An arginine stands out from a helix in the binding site of this target, a transcriptional repressor from Paenibacillus, with aromatic, aliphatic and acidic side chains around it.

The target sequence is: MMLTEQVDRIKERLKSKGYKLTPQRETTIRVLLEHEKDHLSAEEVFLLVKERFPEIGMATVYRVLDLLNELQIVQKVNFGDGAARFDLRAANSPHLHHHLICTQCGNVEEIMEDWLVSLEKRVEREFGFTVTDHRLDFQGVCSSCQMKEREKNKGGKNCQAVS

The starting design, a 79-residue minibinder, is: SNRMVREIKKLIEDLAKEMEKENKGVAKELQIIKEYVSNKEYKKARLALEKIAPRYSQKQEKVVDDIWIKIKFEFALLN

The predicted pose of the binder on its target:
């Protein structure tokens, strides 16, 4: 029910940029909508799409994801190991998600809040610039990986007090 | 590479000749896409390829996928 409305919105975004909603594009979009919080890789998208569209090739799914990314309907999030993930971008949301990307284990956490709202308003005010998009992700070490380093340092040496 | 670019252009040309019988408009657009590849305008080539997607049949899709993959590899090598 709500899924059909979301697909229609994306169909209009495609149409406004000169592209039609083909069966391959629609199936891929539906998979992304149903797995919105799962940060699917291209391979994961392909496997889920193939369940509904058995004749689809992997390259076709990559083409669709690439198109959606070029049209800013989908956001490509690159992790340190080269395993890109794909999230739908909210077309009319005043808030964007940020990501915390652990460079040691590859875990991704979402910040469910747009922390740049005030900064964007300042940019618009001070430079007379209309901000249409931003992206802010953080790379670092998650708490689990930090705890693993502490476990190793309990038996180690040459490490004074810092973990 | 120069070899890959020549391969891409040949695949596009062969597809354009096949499409002359089915859809002259698509064949003309494929010639434009071939020029984008020659000029290393790979983003334009990929986007133009997607604009013609509704106008070719599933039997050409494997060839289009092959062209797209090769263009994507050439773009990755430049970046």
């Amino acid at each position: 029910m709500m899924l059909t409305e979301q697909v229609d919105r994306i169909k209009e975004r495609l149409k406004s940029k000169g592209y039609k909603l083909t069966p391959q594009r629609e199936t891929t979009i539906r998979v992304l909508l149903e797995h919105e919080k799962d940060h699917l890789s291209a391979e994961e998208v392909f496997l889920l799409v193939k369940e509904r569209f058995p004749e689809i090739g992997m390259a076709t799914v990559y083409r669709v994801l690439d198109l959606l990314n070029e049209l800013q309907i989908v956001q490509k999030v690159n992790f340190g190991d080269g395993a890109a993930r794909f999230d739908l971008r909210a077309a009319n949301s005043p808030h964007l998600h940020h990501h915390l990307i652990c460079t040691q284990c590859g875990n991704v956490e979402e910040i469910m809040e747009d922390w740049l709202v005030s900064l964007e308003k300042r940019v618009e005010r001070e430079f007379g610039f209309t901000v249409t998009d931003h992206r802010l992700d953080f790379q670092g070490v998650c708490s689990s990986c930090q705890m693993k380093e502490r476990e190793k340092n309990k038996g180690g040496k040459n490490c004074q007090a810092v973990s | 590479s120069n070899r890959m670019v020549r391969e891409i252009k040949k695949l596009i040309e062969d597809l354009a000749k096949e499409m002359e019988k089915e859809n002259k408009g698509v064949a003309k657009e494929l010639q434009i896409i071939k020029e984008y590849v020659s000029n290393k305008e790979y983003k334009k080539a990929r986007l133009a390829l997607e604009k013609i997607a509704p106008r070719y049949s599933q039997k050409q899709e494997k060839v289009v996928d092959d062209i797209w993959i090769k263009i994507k590899f050439e773009f990755a090598l430049l970046n």

All structures and binding effects described here are computed predictions, not measurements. Each design makes one substitution in the reference, the best binder so far, and is compared with it.

## Design 1: E50M

Problem: The starting design has no reliably modelled position on the target, so its contacts are unknown. What follows when E50M replaces a glutamate in binder helix 3 with nonpolar methionine?

Solution: The design is a poorer predicted binder and is set aside. Its placement is also uncertain, so no contact explains the result.

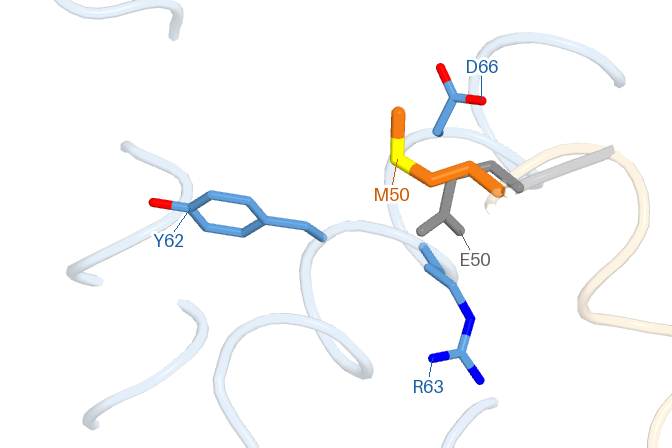
E50M is shown near target Y62, R63 and D66 (blue), with the old side chain gray, the new one orange and the old binder overlaid on the new pose. Here and below, any dashes link polar atoms that lie close in one sampled model; the discussion ignores those that don't recur across predictions.

## Design 2: K43Y

Problem: K43Y exchanges a helix 3 lysine, whose partners are likewise unknown, for an aromatic ring. How does the design fare?

Solution: It is predicted to bind worse and is dropped. With the docking still unsettled, the cause is unclear.

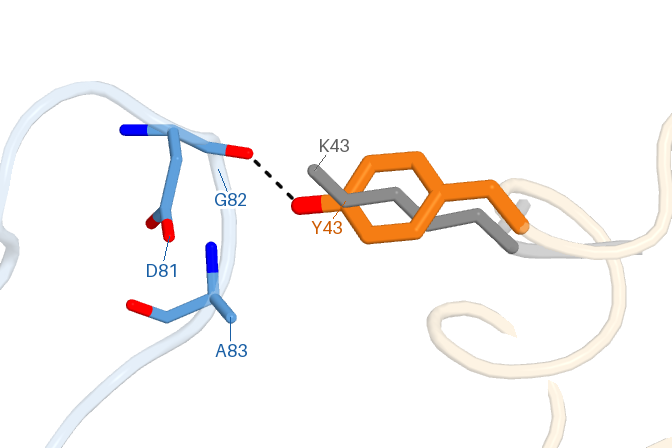
K43Y appears beside target D81, G82 and A83, with the old binder overlaid on the new pose.

## Design 3: Y56R

Problem: Binder Y56 lies in a loop and has no assignable contacts. What does Y56R do?

Solution: The predicted effect is about neutral, and the reference stays. The new arginine lies near target R63, where repulsion between positive charges may offset any benefit.

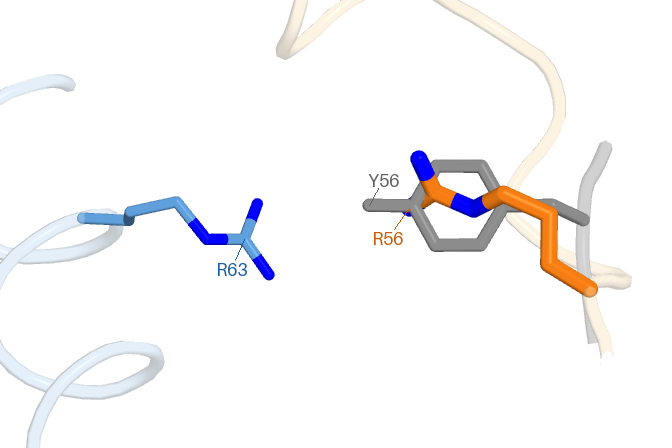
Y56R is shown with target R63.

## Design 4: W68K

Problem: W68K turns a bulky helix 4 tryptophan, its contacts undefined, into flexible lysine. What is the effect?

Solution: The substitution is expected to reduce affinity and is not kept. Losing a broad packing surface may matter, but neither complex is modelled well enough to tell.

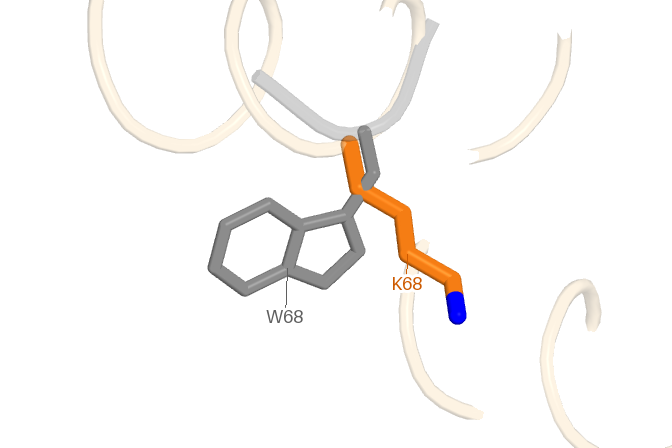
W68K is shown with the old binder overlaid on the new pose and no target residue nearby.

## Design 5: Q31L

Problem: Q31L puts hydrophobic leucine in place of a polar helix 2 glutamine with no known partner. How does the prediction respond?

Solution: This design is expected to be a stronger binder and becomes the reference. It now docks in a defined way, although L31 makes no lasting contact with the target. Leucine may act indirectly by stabilizing the binder's helices.

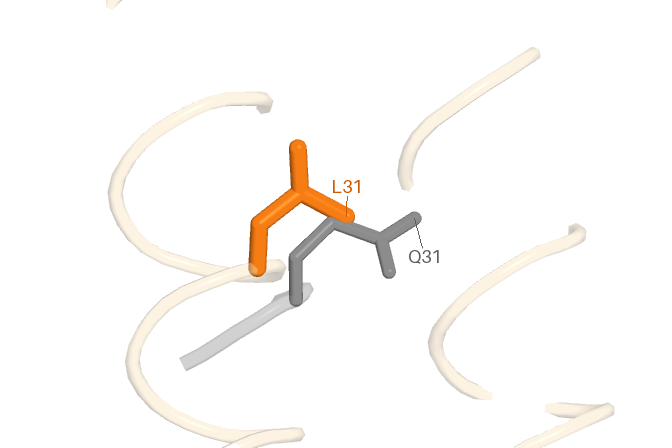
Q31L is shown with no target residue close enough to draw.

## Design 6: E50R

Problem: In the new reference, binder E50 rests against target Y19, R63 and L67, forms salt bridges with R25 and R63, and hydrogen-bonds through its backbone to R25. What happens with E50R?

Solution: The predicted effect is strongly negative, so E50 stays. The docking becomes uncertain, plausibly because a longer, positive side chain now faces the target's arginines.

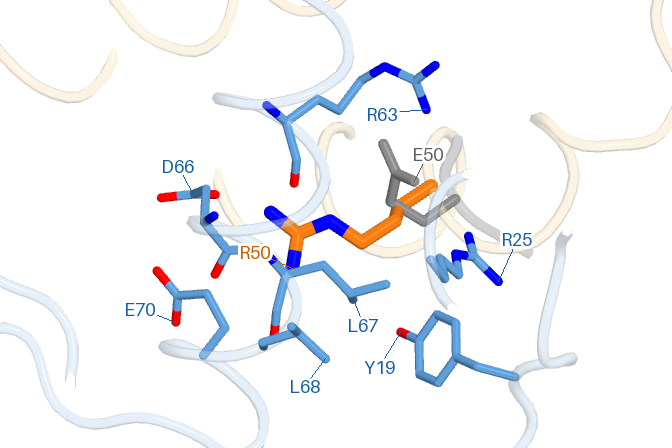
E50R is overlaid on the earlier pose, among target residues including Y19, R25, R63 and L67.

## Design 7: E61Q

Problem: Binder E61, in helix 4, hydrogen-bonds to target Q24 and forms a salt bridge with R63. How does E61Q, similar in shape but uncharged, compare?

Solution: It is expected to be a weaker binder and is discarded. No dependable placement remains, suggesting that attraction to R63 helps to position helix 4.

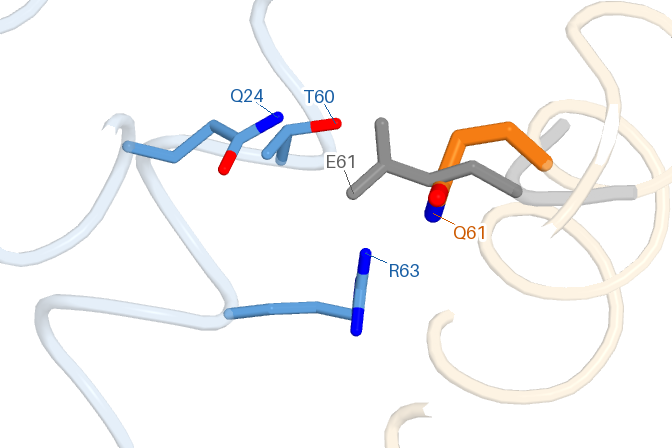
E61Q is shown with target Q24, T60 and R63.

## Design 8: E50Q

Problem: Binder E50 pairs with target R25 and R63 and lies against Y19 and L67. What does E50Q, swapping carboxylate for amide, do?

Solution: The design is predicted to bind much worse, and the reference stands. Its position on the target is no longer clear, so this particular reference seems to depend on the charge to stay docked.

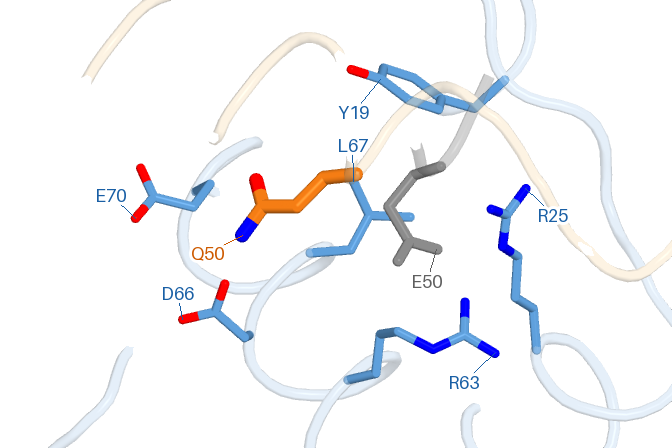
E50Q is overlaid on the earlier pose, near target residues including Y19, R25, R63 and L67.

## Design 9: R46Y

Problem: Binder R46, in helix 3, forms salt bridges with target D66 and E70. What comes of R46Y?

Solution: The design is a far better predicted binder and becomes the reference, retaining Q31L. Y46 both lies against E70 and hydrogen-bonds to it. Elsewhere, binder D65 gains a hydrogen bond to the backbone of target T60, while binder I69 loses contact with target A59. A rigid ring with a hydroxyl may seat the binder more snugly than flexible arginine does.

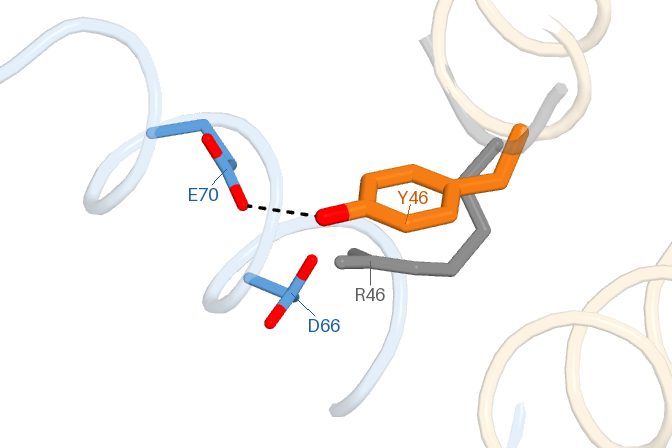
R46Y is shown with target D66 and E70.

## Design 10: G25E

Problem: Binder G25, in helix 2, has no consistent target contact. What happens when G25E adds an acidic side chain?

Solution: The substitution is expected to reduce affinity sharply and is rejected. The complex loses its defined arrangement. Contacts do not explain this, but the fold may need glycine's small size or backbone freedom here.

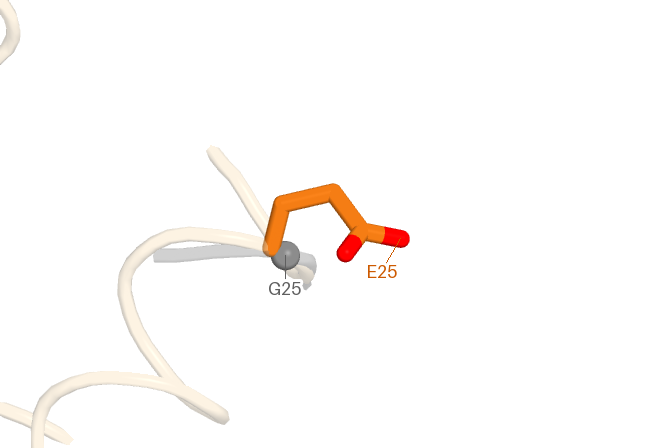
G25E is overlaid on the earlier pose, with no target residue nearby.

## Design 11: L47A

Problem: Binder L47, in helix 3, leans on target E70. How does shortening it through L47A play out?

Solution: The design is a much poorer predicted binder, so L47 remains. A47 only grazes target Y19, and binder K43 loses its salt bridge with E70. Binder K72 now pairs with E70 and binder E61 touches target T60, but these gains apparently cannot replace leucine's bulk.

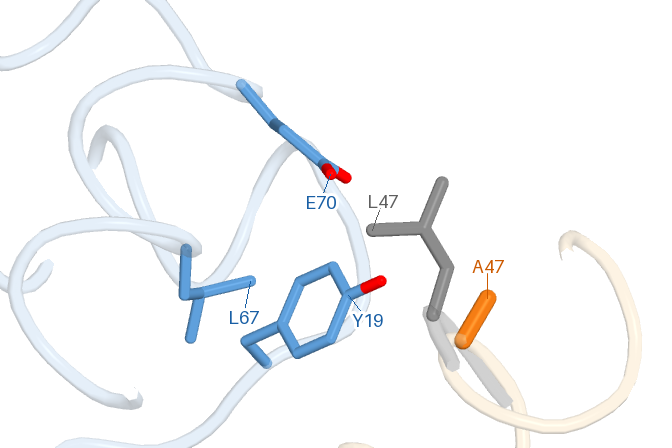
L47A is shown with target Y19, L67 and E70.

## Design 12: E29K

Problem: E29K reverses the charge of a helix 2 residue with no persistent target contact. What is the outcome?

Solution: The predicted effect is positive, and E29K joins Q31L and R46Y in the reference. K29 has no regular partner on the target either, and binder P54 stops resting on target T22. The contacts do not account for the gain, which might reflect a better charge balance within the binder.

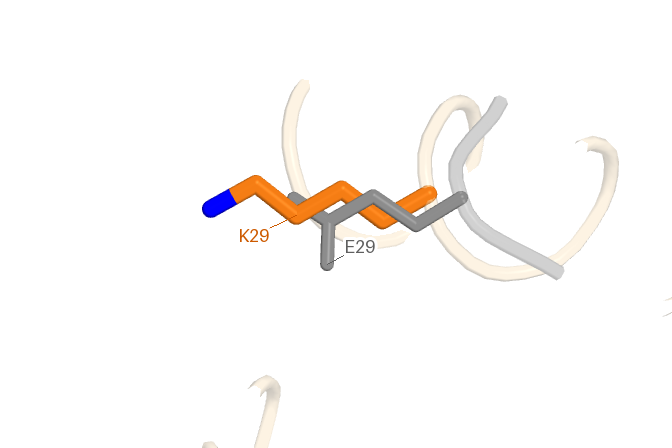
E29K is shown with no target residue within drawing range.

## Design 13: P54L

Problem: Binder P54, in a loop, just brushes target K20. What does P54L bring?

Solution: The design is expected to be a far weaker binder and is dropped. L54 finds no stable target contact. Since proline touches so little, its value probably lies in shaping the loop between helices 3 and 4.

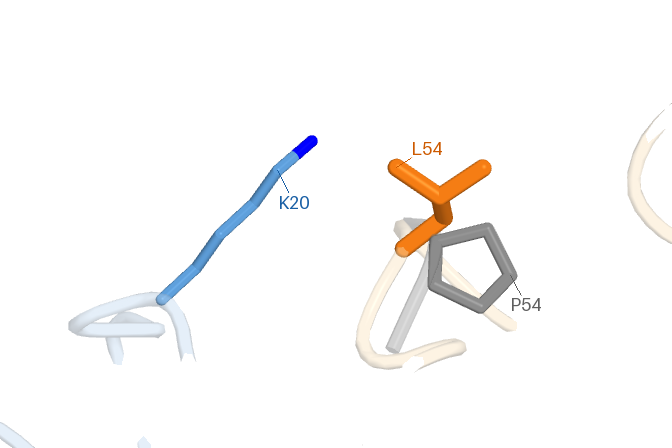
P54L is shown with target K20.

## Design 14: E50Q

Problem: Binder E50 still bridges target R25 and R63 and sits against Y19 and L67. How does E50Q fare in the current reference?

Solution: Predicted binding is essentially unchanged, and the reference keeps E50. Q50 preserves the packing and the backbone hydrogen bond to R25, and trades the salt bridges for hydrogen bonds to the side chain and backbone of R63. Unlike in design 8, the binder may now be secure enough to spare the charge, though the roles of R46Y and E29K cannot be separated.

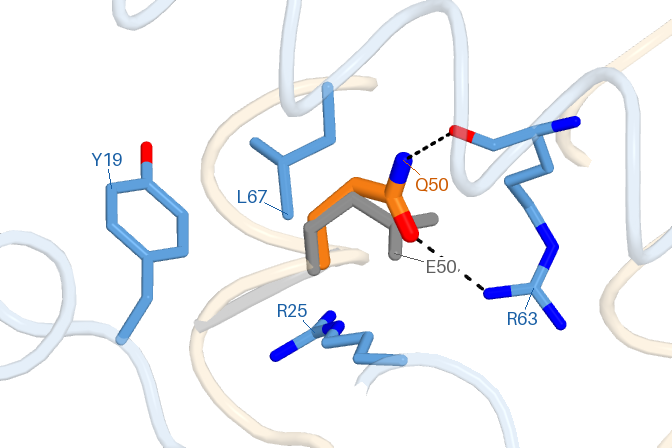
E50Q is shown with target Y19, R25, R63 and L67.

## Design 15: L47A

Problem: Binder L47 still lies against target E70. What does L47A do with E29K present?

Solution: The design is again predicted to bind far worse and is not kept. A47 scarcely reaches target Y19, and binder K72 replaces K43 in pairing with target E70. The repetition suggests that leucine's bulk helps to align helix 3.

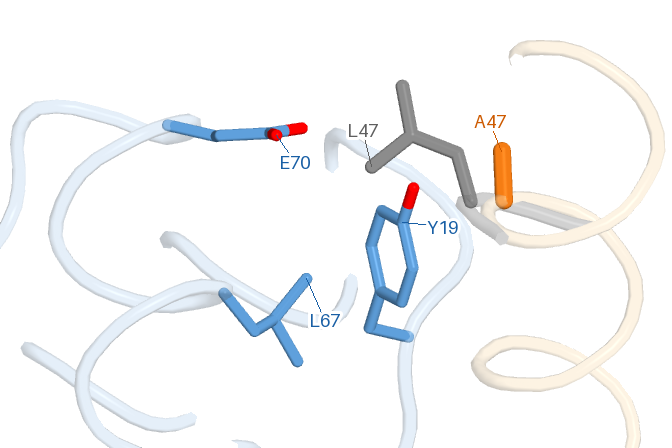
L47A appears beside target Y19, L67 and E70.

## What the target wants

The best design is design 12, which carries E29K, Q31L and R46Y, has a confidently modelled interface and is predicted to bind far better than the start.

Its sequence is: SNRMVREIKKLIEDLAKEMEKENKGVAKKLLIIKEYVSNKEYKKAYLALEKIAPRYSQKQEKVVDDIWIKIKFEFALLN

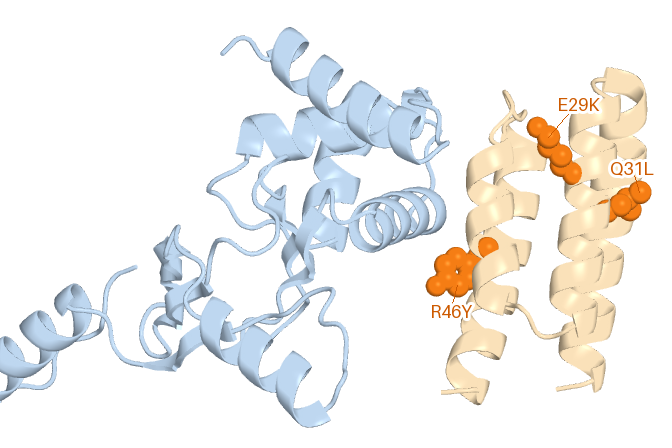
The whole final complex shows the target in pale blue, the binder in pale orange and the side chains that differ from the start as orange spheres.

The predictions favor a binder that surrounds target R63, with acidic E50, E61 and D65 forming salt bridges and W68 lying alongside. Binder position 50 also reaches target Y19, R25 and L67. Glutamate is the safer choice there, as glutamine matches it only in the final background.

At target E70, the favored binder residues are a positive K43, a hydrogen-bonding aromatic Y46 and a bulky hydrophobic L47. Around the edges, binder K72 pairs with target D66, binder K51 and Q58 touch target Y19 and E55 respectively, and the backbone of binder A53 hydrogen-bonds to target K20.

Where direct contact is slight or absent, the predictions favor G25, K29, L31 and P54 in the binder. They argue against putting arginine at 50, neutralizing E61, trimming L47 to alanine, or assuming that a residue is free to change because it hardly meets the target.